Our starting design is a nanobody, set against a Halobacterial output domain-containing protein from Haloarculaceae, or possibly one domain of it.

The target: MEHTRNPDTSMTVAVVEAVSSFENCEPTTLAPLYRVVDTDALDALFATGPGASGDRGCAVSFEFSDSHVTIENSERIVVEPATATRVPSN

The starting nanobody: QVQLVETGGGLVQPGGSLRLSCTASGFTSSNALKTWYRQAPGKQRELVAVISANGDRTNYTDSVRGRFTISRDNTKNMVYLQMNSLKPEDTAVYYCNVLGRSSWGQGTQVTVSS

Here is the predicted structure of the unmutated complex.
Amino acid sequence: MEHTRNPDTSMTVAVVEAVSSFENCEPTTLAPLYRVVDTDALDALFATGPGASGDRGCAVSFEFSDSHVTIENSERIVVEPATATRVPSN
Amino acid sequence: QVQLVETGGGLVQPGGSLRLSCTASGFTSSNALKTWYRQAPGKQRELVAVISANGDRTNYTDSVRGRFTISRDNTKNMVYLQMNSLKPEDTAVYYCNVLGRSSWGQGTQVTVSS
Repeated sequence: MEHTRNPDTSMTVAVVEAVSSFENCEPTTLAPLYRVVDTDALDALFATGPGASGDRGCAVSFEFSDSHVTIENSERIVVEPATATRVPSN
Repeated sequence: QVQLVETGGGLVQPGGSLRLSCTASGFTSSNALKTWYRQAPGKQRELVAVISANGDRTNYTDSVRGRFTISRDNTKNMVYLQMNSLKPEDTAVYYCNVLGRSSWGQGTQVTVSS
């Protein structure tokens, strides 16, 4: 699922909105995002727009709730299922 | 398990420069954000700089903007902080970190004194 970030929101809020929409649940039912990512760093990275124009791949990705989240640029968030085919833990 | 080692700190006079380095070993995704934080005695740890996984985006806390530059070398899994025009208020232990890591390394001490 592709989600376009509302320019009035922080990236933290945009990720929570994207994942709750994808999982069809209320945002308040998700675990806090700060437990899986440094939300201060995430928001700071996208707060103002120094950096290359145009996107050339993944700026950051991580697992959150039942989803895999990829932030490609300041506007585009891709959410996919965090399905169970994982490599074994070390 | 990720191991982070910060180096490059030291004692400098106001107006001086230092370059900090961070070496990460263990599993570290090329997709991870990398950061520099600092903590002065009696203060909370604060974000100093952040850089995206591919290096295309950076940001800085206001007090260091224009003086510090974060950069990275993905082939060596290293992150740098070039610190110019250092001030006494920059005195702190500096830490690097990666997205999702909850533990901190030893840090590197930067002391700016007249």

Residues are numbered sequentially along each chain, not by an antibody scheme. Every structure and binding change here is a computational prediction, not an observation.

The binder sits across a target helix and its neighboring strand. Its L33 in CDR1 rests among the target's A41, L42, L45 and V60, while V50, S52, R57 and N59 in CDR2 line the helix. The binder's N31 and A53 hydrogen-bond to the target's S61 and A59, and its framework Y37 to D38. From CDR3, L99 meets the target's V37, V60 and F62.

Each trial mutates the best design so far, which we'll call the incumbent.

## Trial 1: R57F

The binder's R57 lies against the target's L45 and F46 and hydrogen-bonds to the L45 backbone. Carrying R57F, the nanobody is probably a much weaker binder, and the model cannot place it reliably. A rigid ring may fit poorly where a flexible, polar side chain lay. We keep the starting design.

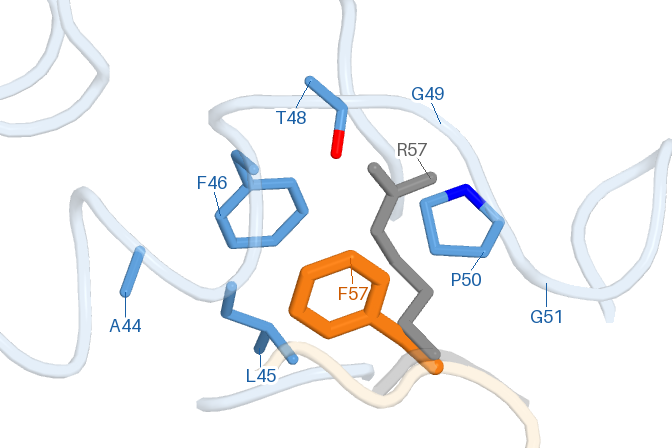
R57F laid onto the earlier pose near the target's L45 and F46, with the old side chain gray, the new one orange and target residues blue. These views use one predicted model apiece and draw its polar contacts as dashes; only those that persist from model to model count as bonds in the text.

## Trial 2: I51T/D56R/R57E

The binder's I51 grazes the target's L45, its D56 grazes the target's R56, and its R57 again holds L45 and F46. Once I51T/D56R/R57E is in the sequence, predicted affinity is about the same.

The new arginine forms a salt bridge with the target's D55, while E57 keeps the L45 contact but loses F46 and the hydrogen bond. Gains and losses may cancel. The incumbent stays.

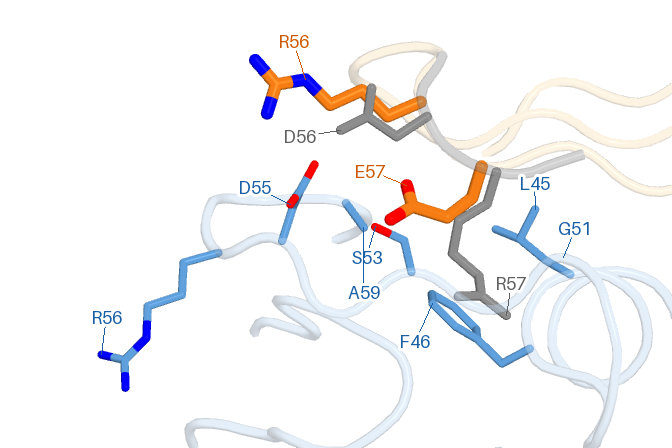
R57E and D56R, with the target's L45, F46, D55 and R56.

## Trial 3: L33W

The binder's L33 nestles among the target's A41, L42, L45 and V60. Applied to the incumbent, L33W strongly disfavors binding in the model, and no dependable pose emerges. Tryptophan is hydrophobic too, but probably too large for this spot. Leucine stays.

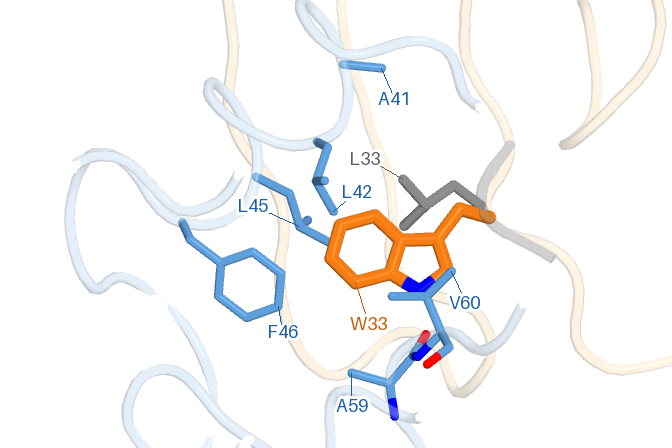
L33W laid onto the earlier pose, with the target's A41, L42, L45 and V60.

## Trial 4: S52A

The binder's S52 sits against the target's L45. The S52A variant is predicted to engage the target more strongly than the incumbent does.

Alanine only brushes the target's L45, C58 and V60, so tighter packing is not the evident cause. More likely, it helps to remove a hydroxyl from nonpolar surroundings. We carry S52A forward.

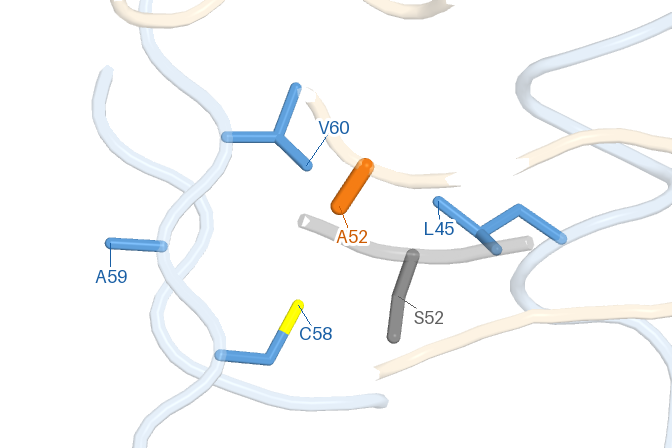
S52A, with the target's L45, C58 and V60.

## Trial 5: G55K

The binder's G55 makes no lasting contact with the target. Following G55K, the complex shows improved binding in the model.

Lysine lies along the target's D55 and A59 and hydrogen-bonds to the backbone of its R56 and G57. The binder's N54 also gains a backbone hydrogen bond with A59. The likely benefit is reach, since a long side chain with a charged tip can engage a loop that glycine cannot. G55K joins the incumbent.

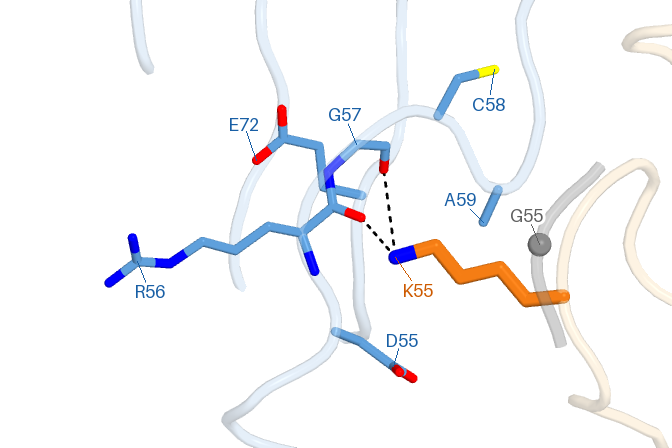
G55K, with the target's D55, R56, G57 and A59.

## Trial 6: A53G/G100S/R101L

The binder's A53 shares a backbone hydrogen bond with the target's A59. Its G100 skims V37 and D38, and its R101 rests on D38 and forms a salt bridge with D40. The A53G/G100S/R101L form is expected to grip the target more tightly.

That is despite losing that hydrogen bond, the salt bridge and K55's contact with the target's D55. S100 now lies against the target's V36 and V37, L101 covers D38, and L99 settles onto V37 and F62. A better-seated CDR3 may be the reason, though this trial cannot divide the credit. All three mutations go forward.

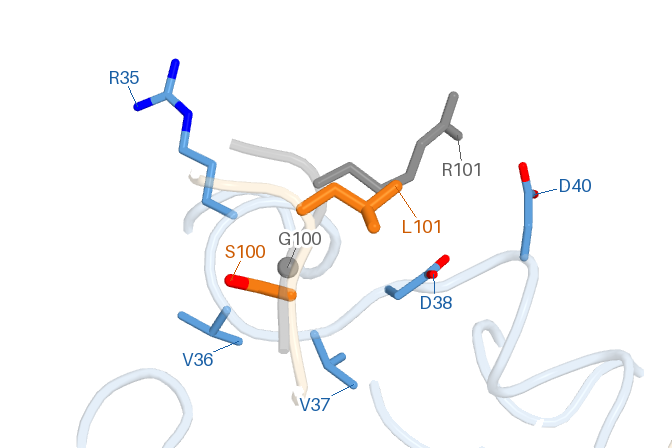
G100S and R101L, with the target's V36, V37, D38 and D40.

## Trial 7: L99Y

The binder's L99 contacts the target's V37 and F62 and makes a backbone hydrogen bond with D38. Carrying L99Y, the nanobody is probably a weaker binder than the incumbent.

Tyrosine only skims the target's V36, V37 and D38, and the hydrogen bond is gone. Its ring seems unable to settle where leucine does. We keep L99.

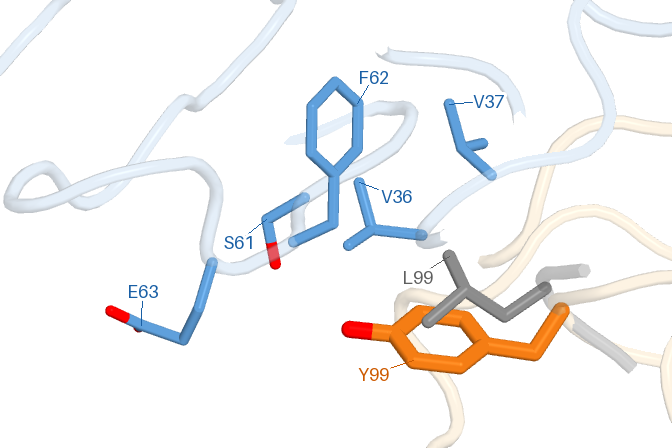
L99Y, with the target's V36, V37 and F62.

## Trial 8: N31H

The binder's N31 leans on the target's S61 and hydrogen-bonds to it, including backbone to backbone. Once N31H is in the sequence, computed affinity is lower. Histidine keeps all of these interactions, so the contacts don't explain the loss. Asparagine stays.

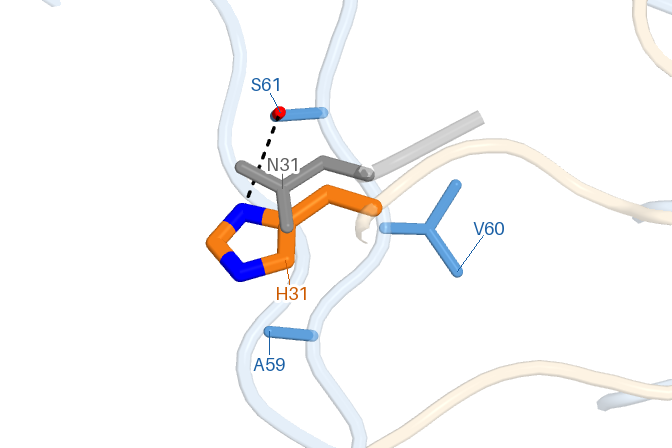
N31H, with the target's A59, V60 and S61.

## Trial 9: N31T/I51L/L99I

The binder's N31 holds the target's S61, I51 grazes L45, and L99 engages V37, F62 and D38. Applied to the incumbent, N31T/I51L/L99I is predicted to disfavor binding strongly.

T31 keeps the bonds to S61 and adds contact with A59 and V60. But L51 drifts off the target, I99 only brushes V36 through D38, and the binder's N54 loses its bond to A59. Poorer seating at 99 may contribute, though no single mutation can be blamed. None is kept.

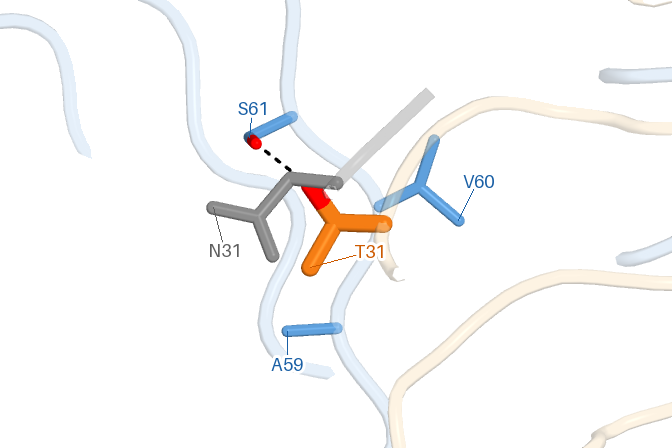
N31T, with the target's A59, V60 and S61.

## Trial 10: V50L

The binder's V50 presses against A41 and L45 on the target's helix. The V50L variant is predicted to engage the target far less strongly, and its placement is uncertain. Leucine adds just one carbon, but it reaches farther, and there may be no room for that against the helix. Valine stays.

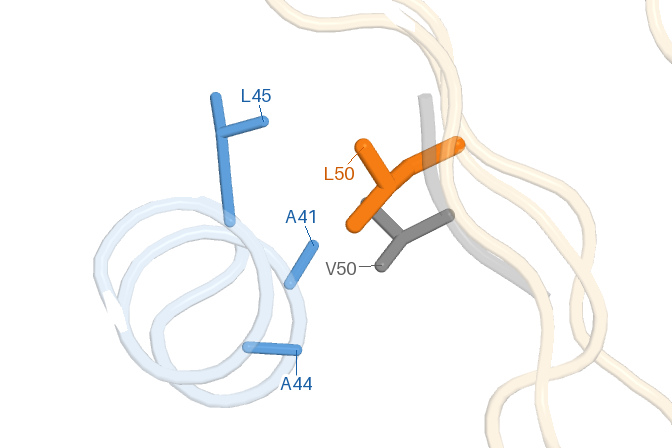
V50L, with the target's A41, A44 and L45.

## Trial 11: L101V

The binder's L101 rests on the target's D38. Following L101V, the modelled complex shows impaired binding. Valine makes no consistent contact, and the binder's L99 loses its backbone bond to D38. The shorter side chain probably cannot reach, so we keep leucine.

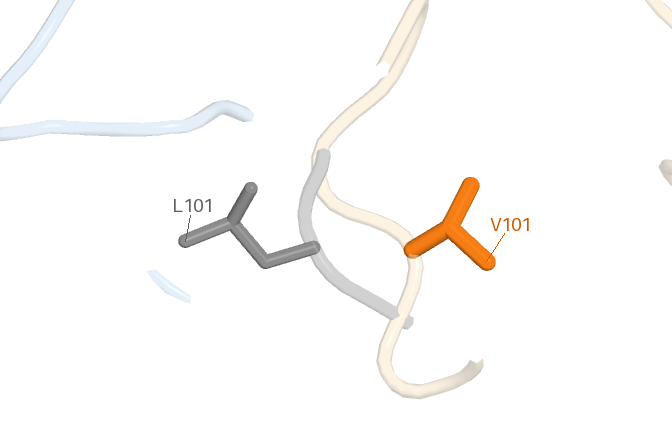
L101V, with the old binder laid onto the new pose and no target residue near enough to draw.

## Trial 12: L101N

We again replace the binder's leucine that lies over the target's D38. The L101N form is expected to grip the target less tightly.

Asparagine could in principle hydrogen-bond to aspartate, yet it finds no stable contact. Together with valine, this suggests that the position needs both reach and nonpolar surface. L101 stays.

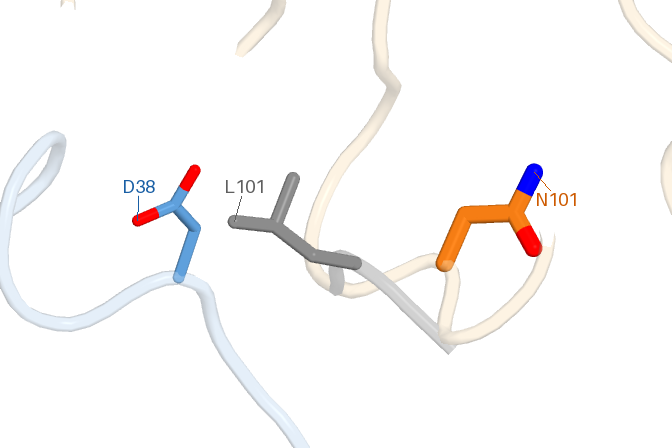
L101N, with the target's D38.

## Trial 13: N31Q/V50M/S100I

The binder's N31 bonds to the target's S61, V50 meets A41 and L45, and S100 meets V36 and V37. Carrying N31Q/V50M/S100I, the nanobody is probably a far weaker binder, with no trustworthy pose.

All three side chains grow, so crowding is plausible. Methionine at 50 echoes the trouble with leucine there, but we can't separate the effects. The incumbent stands.

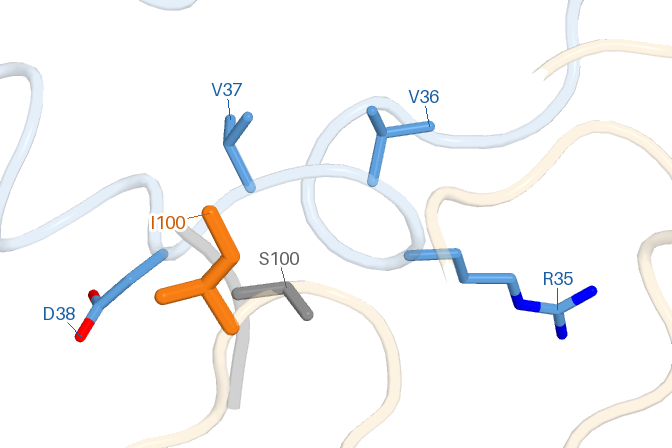
S100I, with the target's R35, V36, V37 and D38.

## Trial 14: D56G

In the incumbent, the binder's D56 has no regular contact with the target. Once D56G is in the sequence, predicted affinity is much lower.

Glycine makes no regular contact either, so the interface offers no explanation. Perhaps it loosens the CDR2 loop, which arginine in trial 2 need not have done. We keep D56.

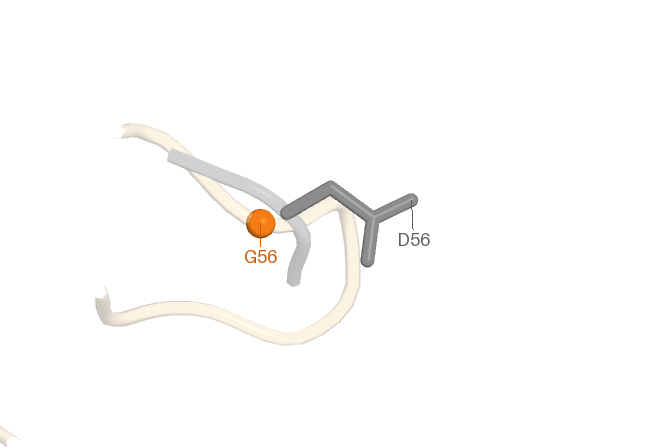
D56G, with no target residue near enough to draw.

## Trial 15: N54G/L99N/S100G

The binder's N54 pairs its backbone with the target's A59, L99 engages V37, F62 and D38, and S100 lies against V36 and V37. Applied to the incumbent, N54G/L99N/S100G strongly disfavors binding in the model.

G54 keeps the backbone bond, but N99 and G100 make only glancing contacts, and L101 comes off the target's D38. CDR3 appears to lose its hold, though the mutations' shares are unknown. All are dropped.

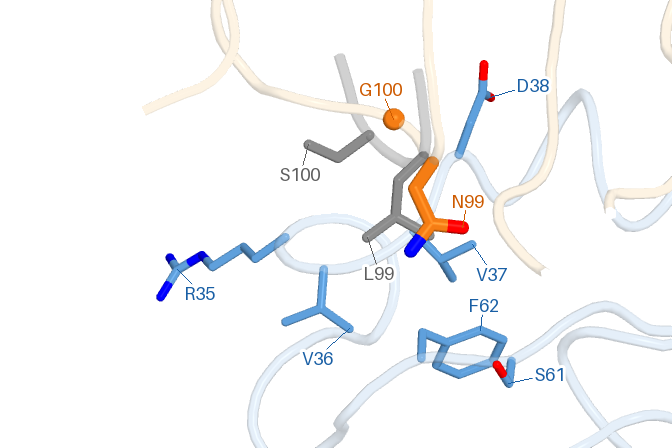
L99N and S100G, with the target's V36, V37, D38 and F62.

## Trial 16: S100G

Now the binder's S100, which contacts the target's V36 and V37, changes alone. The S100G variant is predicted to engage the target less strongly than the incumbent does.

Glycine just grazes V36. The binder's L99 and L101 lose their bond and contact with D38, and new contacts elsewhere do not compensate. Serine probably steadies its neighbors as well as touching the target, and it stays.

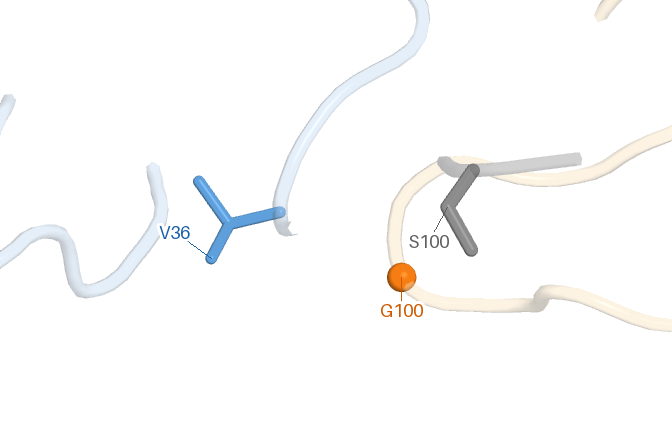
S100G beside the target's V36, with the old binder laid onto the new pose.

## Trial 17: T58S/N59R/L99Y

The binder's T58 brushes the target's L45, N59 touches A44 and hydrogen-bonds to its backbone, and L99 engages V37, F62 and D38. Following T58S/N59R/L99Y, the complex is predicted to show impaired binding.

R59 lies along the target's A44 and L45 without the hydrogen bond, and Y99 again makes only light contact. L99Y was unfavorable alone, so it may account for the loss. The incumbent is unchanged.

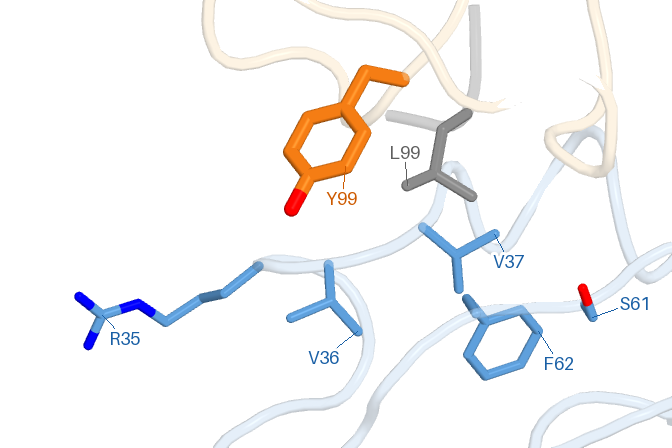
L99Y, with the target's R35, V36, V37 and F62.

## Trial 18: L33A

In the incumbent, the binder's L33 sits among the target's A41, L42 and V60. The L33A form is expected to grip the target less tightly.

Alanine only grazes L45, the pose shifts, and the binder's N31 loses its hold on S61. With the tryptophan result, this suggests that leucine is about the size needed to set the binder in place. We keep it.

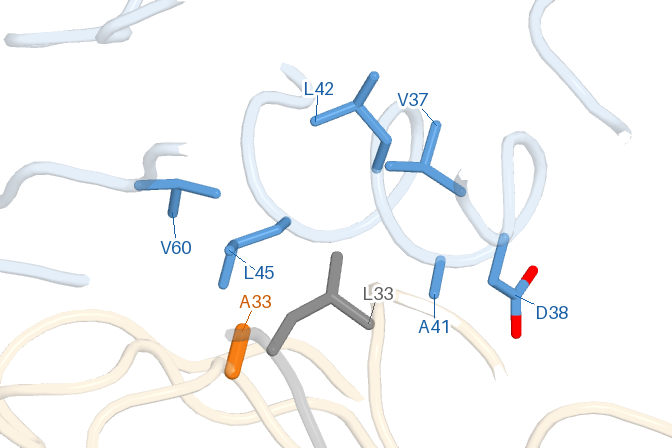
L33A, with the target's A41, L42, L45 and V60.

## The resulting design

The best design is the incumbent from trial 6, carrying S52A/A53G/G55K/G100S/R101L. It is predicted to bind far better than the start, with moderate confidence in the modelled interface.

Its sequence: QVQLVETGGGLVQPGGSLRLSCTASGFTSSNALKTWYRQAPGKQRELVAVIAGNKDRTNYTDSVRGRFTISRDNTKNMVYLQMNSLKPEDTAVYYCNVLSLSSWGQGTQVTVSS

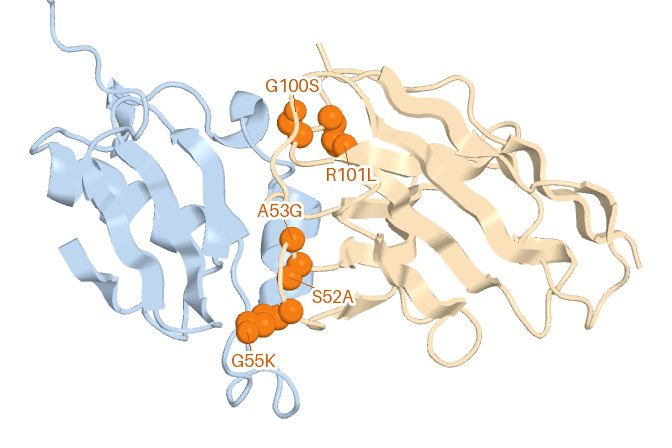
The whole final complex, with the target pale blue, the binder pale orange and side chains that differ from the start as orange spheres.

So what does this target want? The predictions favor closely sized nonpolar side chains over its A41, L42, L45 and V60: leucine at binder position 33, valine at 50 and alanine at 52. In CDR3 they favor leucine at 99 against the target's V37 and F62, serine at 100 beside V36 and V37, and leucine at 101 over D38.

Around that core, they favor a long lysine at binder position 55 reaching the target's loop at G57 and C58, and N31 paired with the target's S61. The best design also holds hydrogen bonds from its Y37 to D38, N54 to A59, R57 to L45 and N59 to A44.

They disfavor aromatic replacements at binder positions 31, 33, 57 and 99, a longer side chain at 50, a smaller one at 33 or 101, and glycine at 56 or 100.